Substitutions in a nanobody directed at an ABM domain-containing protein

The target was an ABM domain-containing protein from Hyphomicrobiales: MQSKVIELVSFSLKPSADPGAFLSDNAAVEAFCRGQEGFVSRRLSRDDNGGWVDCVEWESMEAAQAAAKAIGKAEGVGPWLAAIDMDGLAMRHLTVQAAL

The starting binder was a nanobody of 124 residues: QVQLVESGGGLVQTGDSLRLSCAASGRTDDFNGYGWFRQAPGKERELVAAIFDGSGITYYADFAKGRFTISRDNAKNMLYLRMSSLKPEDTAVYYCAASDSLFYLLNEDFVDYWGQGTQVTVSS

Backbone model:
């Protein structure tokens, strides 16, 4: 049985970006995730200081890595990606050690 | 195996322009992002600019904004960095980089493939 993986991306939006438009553009990312083999769940969250976290669960490291390769070419995700301030963006893949 | 080969470096004067090229070969259809890094003597390697293959989205380090332009010719598997208004501080070895993942270029520890580098020297 392969261990499940959490893909955790933290970031801010560009100062010029509208968070409402970012959430609207997010629909393309939702469609992408639903179509990817091994997708389990996703939570896109923000804090009070303009920090964002995209937390995605995958069935395996292979699924997470395949999705990371594919998203850059996914239809419609460009505007969502363009809103992200790439300075300070951090990405981690975490192997799940325990779950309820 | 993927190979990245940079060219176009050299000695130029302050204020000059220079275009770097990177030829990619091998299994290049797996790459989602291309970038340029640089390393000055005694300094850590730092990201200069990146471009996403599919969307064309670009990123520039603060020192590069307004002076450097990254571009990609997907049909020829070429990556370019046009540098203008060059300063002595731009003196470095410039490396082409590629990743098969969206965000891996933003941290050199996660870059999948590196070129051998091309020297750019800017005299005062």
């Amino acid at each position: 049985m392969q261990s499940k993986v959490i893909e955790l991306v933290s970031f801010s939006l560009k100062p010029s970006a509208d968070p409402g438009a970012f959430l609207s553009d997010n629909a393309a990312v939702e469609a992408f995730c639903r179509g990817q083999e091994g997708f389990v769940s996703r939570r896109l969250s923000r804090d009070d200081n303009g920090g964002w976290v995209d937390c995605v669960e995958w069935e395996s490291m292979e699924a997470a890595q395949a999705a990371a390769k594919a998203i850059g070419k996914a239809e419609g995700v460009g505007p969502w990606l363009a809103a992200i301030d790439m300075d300070g963006l951090a990405m981690r893949h975490l192997t799940v050690q325990a779950a309820l | 195996q993927v190979q990245l080969v940079e060219s176009g470096g050299g000695l130029v004067q302050t204020g000059d322009s220079l275009r770097l090229s990177c030829a990619a070969s091998g299994r290049t259809d797996d790459f989602n992002g291309y970038g340029w890094f640089r390393q000055a003597p005694g300094k850590e390697r730092e990201l200069v600019a990146a471009i996403f293959d599919g969307s064309g989205i670009t990123y520039y380090a603060d020192f590069a904004k307004g002076r450097f332009t990254i571009s990609r010719d997907n049909a020829k598997n070429m990556l370019y960095l046009r540098m203008s208004s060059l300063k002595p501080e731009d003196t470095a070895v410039y490396y082409c980089a590629a990743s098969d993942s969206l965000f891996y270029l933003l941290n050199e520890d996660f870059v999948d493939y590196w070129g051998q580098g091309t020297q750019v020297t800017v005299s005062s």

Residues are numbered sequentially along each chain, not by an antibody convention. The site on the target included helical residues between M61 and A82, the strand residues E7, M91 and H93, and the loop residues K14, I84, M86, D87 and L89. All structures and binding outcomes described here were computed, not measured.

Trial 1 made the substitution F103H in the binder's CDR3. The starting design had no reliable pose, so F103 had no known partners. With F103H applied, predicted binding was reduced. The variant had no reliable pose either, leaving no contacts to explain the loss, and F103 stayed.

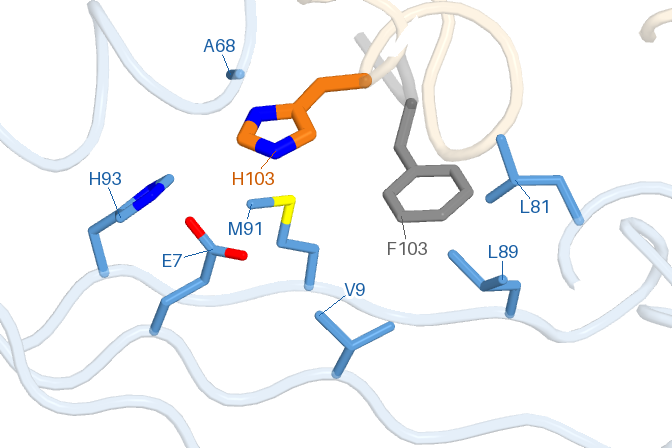
F103H is shown with target residues including L81, L89 and M91, with the old side chain gray, the new one orange and the target's residues blue. The close-ups each come from a single predicted structure, whose polar contacts are dashed; some don't hold up in repeat predictions, and the text doesn't count them.

Trial 2 combined G54N and I57A in CDR2, where contacts were likewise unknown. For this variant, binding was expected to be about on par with the starting design's. The pose remained uncertain, and neither substitution was kept.

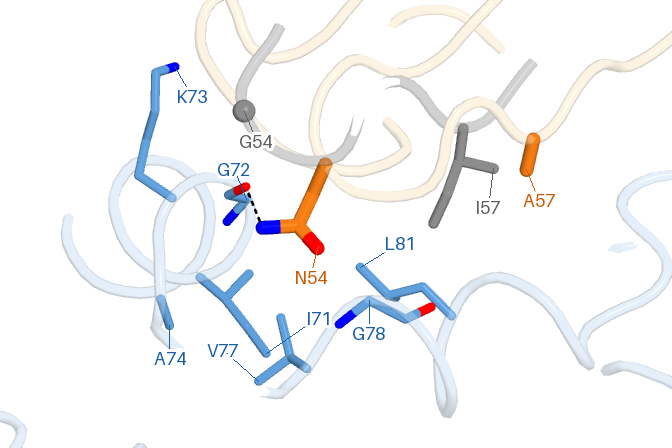
G54N and I57A are shown with target residues including I71, G72, G78 and L81.

Trial 3 tried G54V alone, on the same unplaced glycine. Once it was introduced, the nanobody became a tighter binder in the prediction. A definite pose emerged, with V54 resting against the target's G72 and L81. A small nonpolar side chain probably suited the space beside a glycine and a leucine. G54V was carried forward.

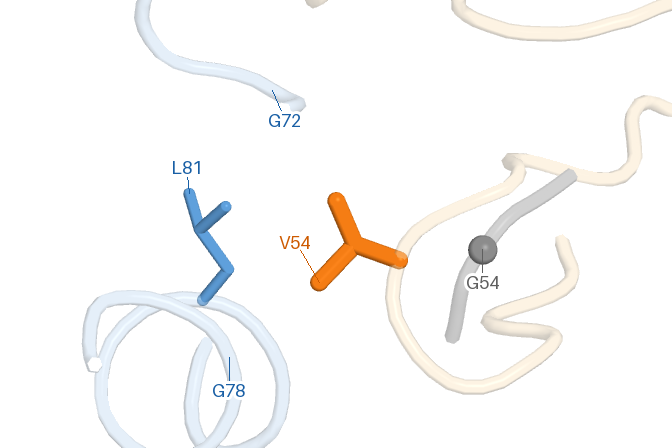
G54V is shown with target G72, G78 and L81, the old binder laid onto the new pose.

Trial 4 made Y59P in CDR2, where the tyrosine lay against the target's M86 and D87. For the binder carrying Y59P, the modelled association was disfavored relative to the best design so far. The pose became uncertain again. Proline removes the aromatic ring and constrains the backbone, and either could have been responsible. Y59 stayed.

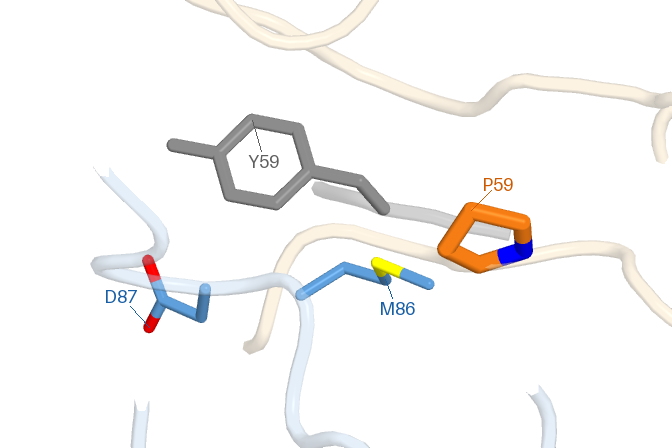
Y59P is shown with target M86 and D87.

Trial 5 made D30E in CDR1, where the aspartate only grazed the target's K73. With D30E applied, binding was predicted to be maintained. The glutamate also just brushed K73, so a longer acid apparently added little. D30 was retained.

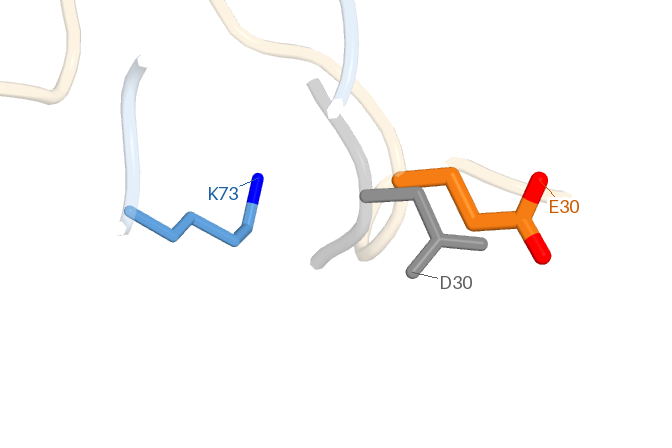
D30E is shown with target K73.

Trial 6 made I57L in CDR2, where the isoleucine contacted the target's L81 and A82. For the I57L variant, expected binding was stronger than that of the best design so far. Leucine kept those partners and reached M86. The binder's F52 now also met M86, and its S55 settled against the target's G78, hydrogen bonding to the backbone. Leucine branches farther from the backbone than isoleucine, which may have seated the loop better. I57L was kept.

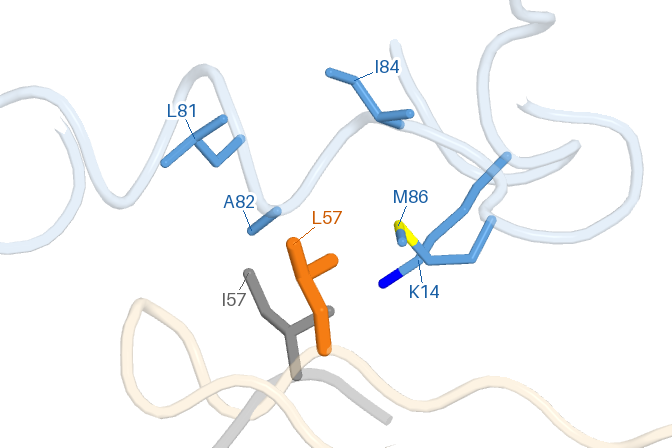
I57L is shown with target residues including L81, A82 and M86.

Trial 7 combined F31L in CDR1 with F103N in CDR3. F31 skimmed the target's K73, while F103 sat among its L81, M86, L89 and M91. Once both were introduced, the nanobody was predicted to be a much weaker binder. No reliable pose remained. Putting a small polar amide into a hydrophobic patch was the likelier cause, consistent with F103H, although F31L could have contributed. Both were discarded.

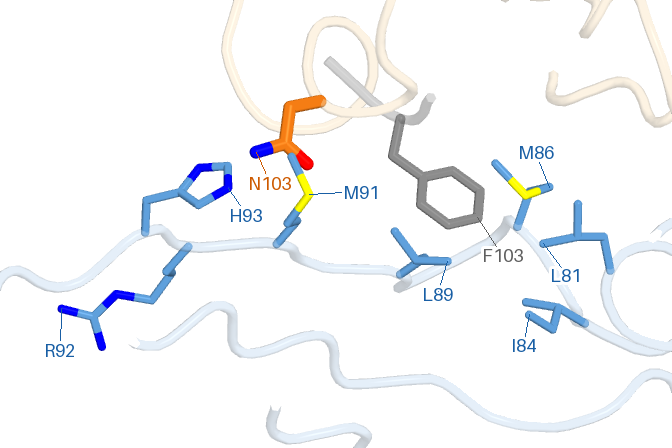
F103N is shown with target residues including L81, M86, L89 and M91, the variant laid onto the earlier design's pose.

Trial 8 made S101R in CDR3, where the serine touched the target's A68. For the binder carrying S101R, the computed association was favored over the best design so far. Arginine extended along the target's Q65, A68 and K69, though the binder's S55 lost its hydrogen bond to G78. With a lysine as neighbor, the gain probably came from the long side chain covering the helix rather than from charge attraction. S101R was carried forward.

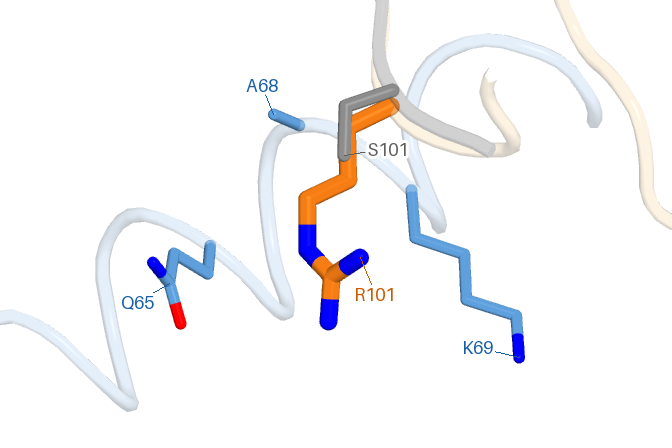
S101R is shown with target Q65, A68 and K69.

Trial 9 made V54T, replacing the valine that rested on the target's G72 and L81. With V54T applied, modelled binding was reduced. Threonine still met L81 and formed a hydrogen bond to the G72 backbone. The two side chains have nearly the same shape, so the bond apparently did not repay the loss of a methyl group and the cost of stripping water from a hydroxyl. V54 stayed.

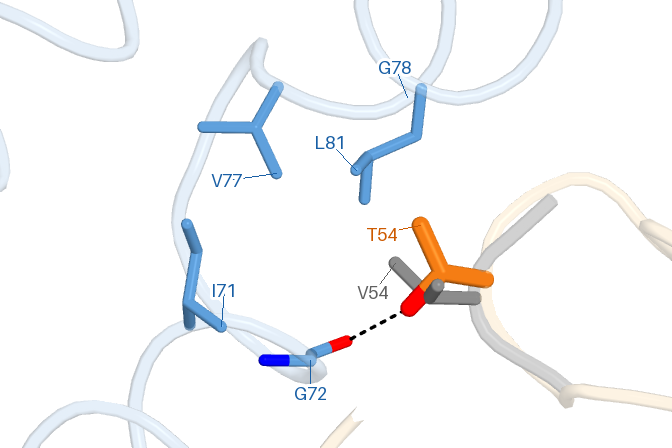
V54T is shown with target residues including G72 and L81.

Trial 10 made L57V, at a point when the leucine lay against the target's A82 and M86. For the L57V variant, expected binding was far weaker than that of the best design so far. Valine kept both partners, but CDR3 changed: F103 gained the target's V9, while Y104 lost a hydrogen bond to the target's H93 and L106 lost M86. The shorter side chain may have shifted the whole binder. It was not kept.

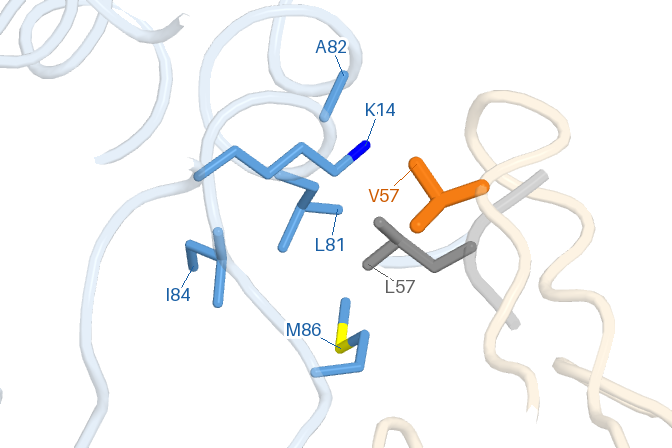
L57V is shown with target residues including A82 and M86.

Trial 11 combined L57Y with T58E. The leucine contacted the target's A82 and M86, and the threonine only brushed M86. Once the pair was introduced, the nanobody became a much weaker binder in the prediction, and its pose was uncertain. The ring may have been too bulky, or the new acid unwelcome near the target's D87, but the effects could not be separated. Both were dropped.

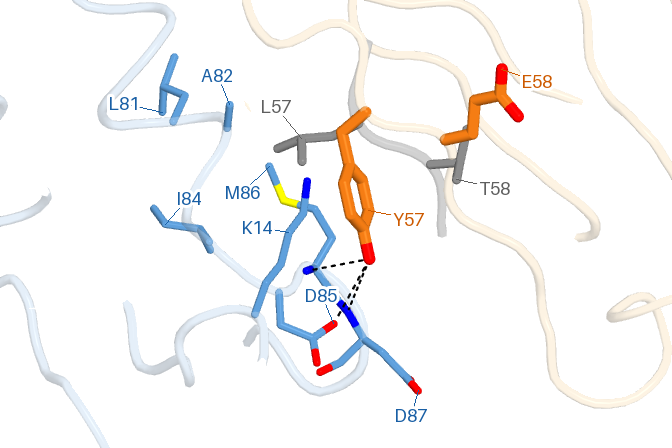
L57Y and T58E are shown with target residues including A82, M86 and D87.

Trial 12 made L57W, again replacing the leucine on the target's A82 and M86. For the binder carrying L57W, the predicted association was strongly disfavored relative to the best design so far. Tryptophan met the target's L81, I84 and M86 but not A82, and the binder's F103 again reached V9. Those contacts alone did not explain so large a loss, though the bulky ring may have displaced the binder. L57 stayed.

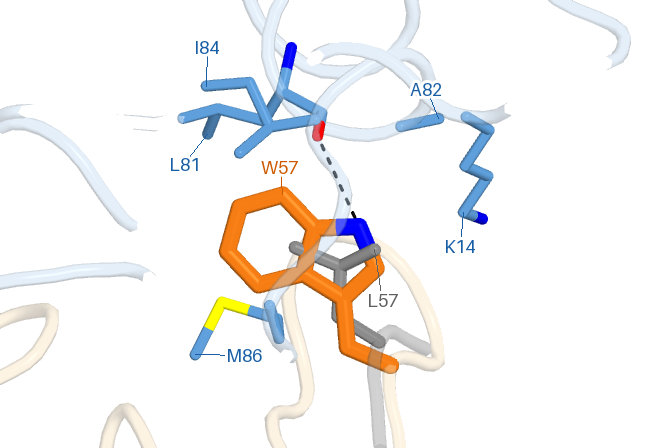
L57W is shown with target residues including L81, I84 and M86.

Trial 13 made R101H, replacing the arginine that ran along the target's Q65, A68 and K69. With R101H applied, computed binding was reduced. Histidine touched the same residues, but the binder's Y104 came away from Q65 and A68. The long, flexible arginine perhaps covered the helix while letting that tyrosine settle beside it. R101 was retained.

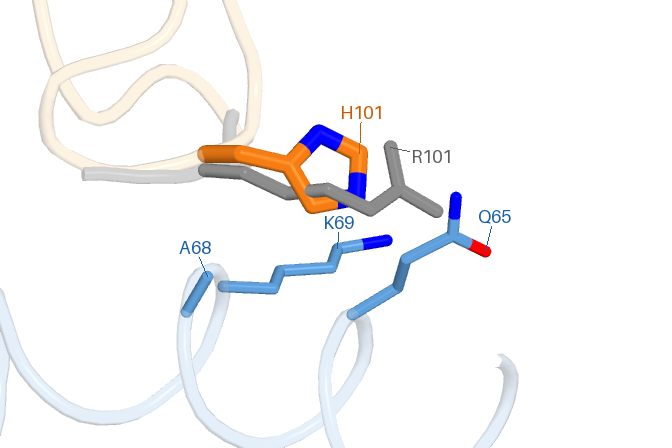
R101H is shown with target Q65, A68 and K69.

Trial 14 made Y104F in CDR3. The tyrosine contacted the target's Q65, A68, M91 and H93, and hydrogen bonded to H93. For the Y104F variant, binding was expected to be far weaker than that of the best design so far. No dependable pose was found. Only the hydroxyl had been removed, which suggested that the bond to H93 helped anchor the loop. Y104 stayed.

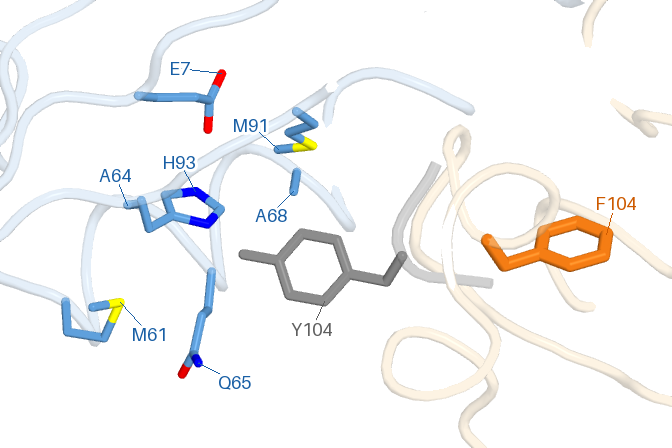
Y104F is shown with target residues including Q65, A68, M91 and H93.

Trial 15 made L57I, putting the original residue in place of the leucine on the target's A82 and M86. Once it was introduced, the nanobody was modelled as a weaker binder. Isoleucine met L81 and A82 but missed M86. The binder's F52, S55 and Y104 also lost contact with the target's M86, A82 and Q65, respectively, despite a new hydrogen bond from the binder's F31 backbone to K73. This largely mirrored trial 6, again pointing to shape. L57 was retained.

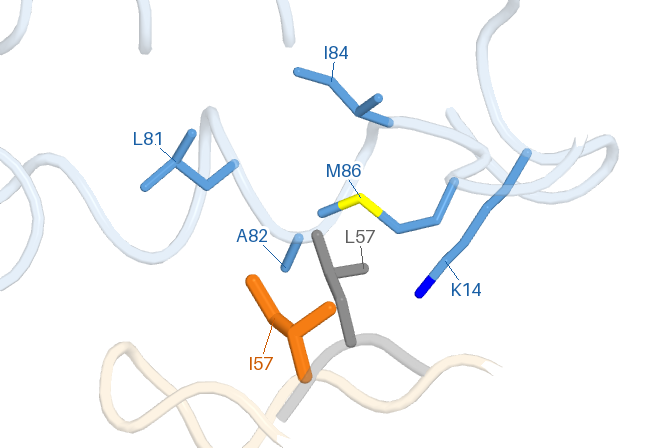
L57I is shown with target residues including L81, A82 and M86.

Trial 16 combined D100E and F110L in CDR3. D100 formed a salt bridge with the target's K69, and F110 had no consistent contact. For the binder carrying both, the predicted association was favored over the best design so far. E100 preserved the bridge and L110 grazed the target's M91. The binder's R101 gained a hydrogen bond to the target's Q65 backbone, while S55 left A82. The loop may have seated better, but neither substitution could be credited alone. Both were kept.

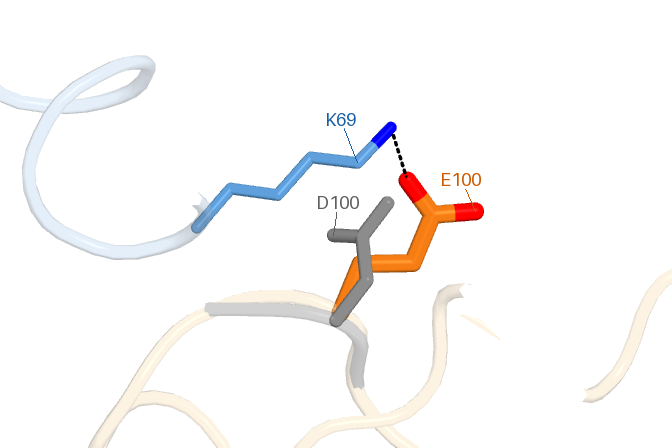
D100E is shown with target K69.

Trial 17 made L57D, exchanging the leucine on the target's A82 and M86 for an acid. With L57D applied, predicted binding was reduced. Aspartate gave up that packing for a salt bridge with the target's K14. The binder's Y59 and L106 gained the target's D87 and L89, respectively, but Y104 lost Q65, A68 and its bond to H93. The bridge may have offset some damage, since the drop was smaller than those seen with valine or tryptophan. L57 stayed.

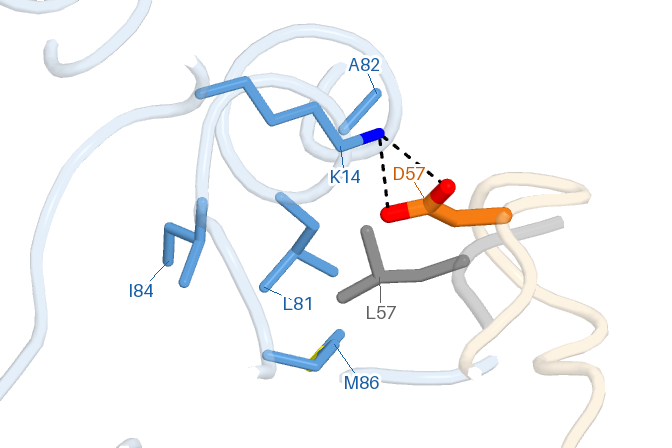
L57D is shown with target residues including K14, A82 and M86.

Trial 18 made D109E in CDR3, where the aspartate had no lasting contact with the target. For the D109E variant, expected binding was about on par with that of the best design so far. Glutamate found no partner either, as seemed reasonable for a conservative change outside the interface, although the binder's S55 regained the target's A82. It was not kept.

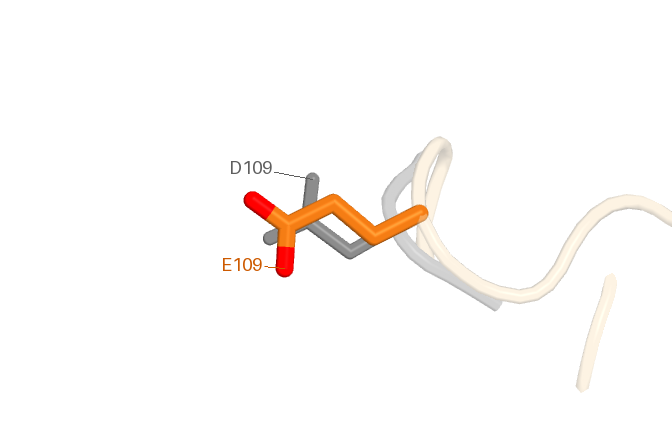
D109E is shown, with no target residue close enough to be drawn.

Trial 19 made S55G in CDR2, where the serine lay against the target's L81. Once it was introduced, the nanobody became a tighter binder in the prediction. Glycine only skimmed the target's G78, L81 and A82, but the binder's L57 now reached L81, and its D29 backbone hydrogen bonded to the target's K73. Removing the side chain may have let the loop turn more easily or sit closer. S55G was kept.

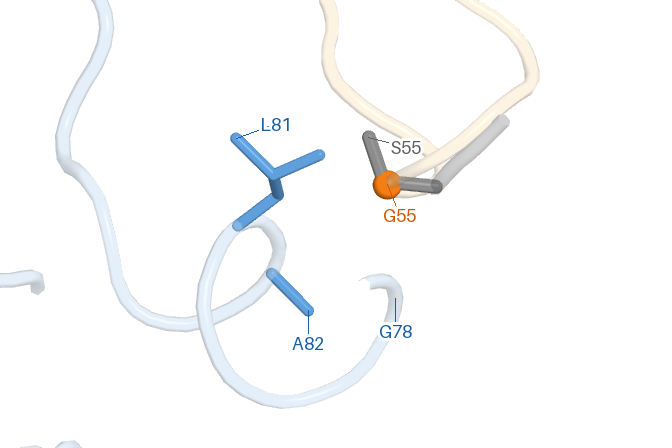
S55G is shown with target G78, L81 and A82.

The best design overall carried G54V, S55G, I57L, D100E, S101R and F110L. It had a well-defined modelled interface and was predicted to bind far better than the start: QVQLVESGGGLVQTGDSLRLSCAASGRTDDFNGYGWFRQAPGKERELVAAIFDVGGLTYYADFAKGRFTISRDNAKNMLYLRMSSLKPEDTAVYYCAASERLFYLLNEDLVDYWGQGTQVTVSS

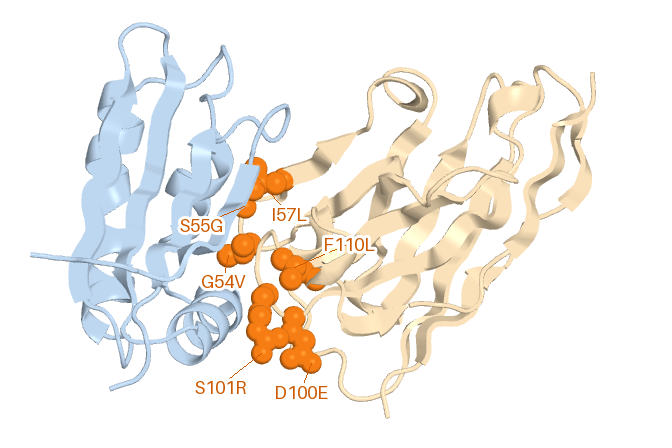
The final complex is shown with the target pale blue, the binder pale orange and the side chains that differ from the start as orange spheres.

For this target, the predictions favored a hydrophobic core built by CDR2 and CDR3. In CDR3, the binder's F103 covered the target's M86, L89 and M91, and Y104 supplied both a ring and a hydroxyl for the bond to H93. In CDR2, the preferred residues were a small nonpolar valine at 54 against the target's G72 and L81, glycine at 55, and leucine at 57 across L81, A82 and M86. The binder's F52, Y59 and L106 also gathered on M86, and its untested L102 lay on the target's I71 and L81.

Around that core, the predictions favored a long arginine at binder position 101 along the target's Q65, A68 and K69. The binder's D30 and E100 paired with K69, and its framework K65 paired with the target's D87, though these salt bridges were never tested by removal. The computed outcomes argued against polar replacements for the binder's V54 or F103, proline at 59, histidine at 101, loss of the Y104 hydroxyl, and smaller, bulkier, beta-branched or acidic replacements for L57. A new hydrogen bond or salt bridge did not pay in these predictions when it displaced well-fitted nonpolar packing.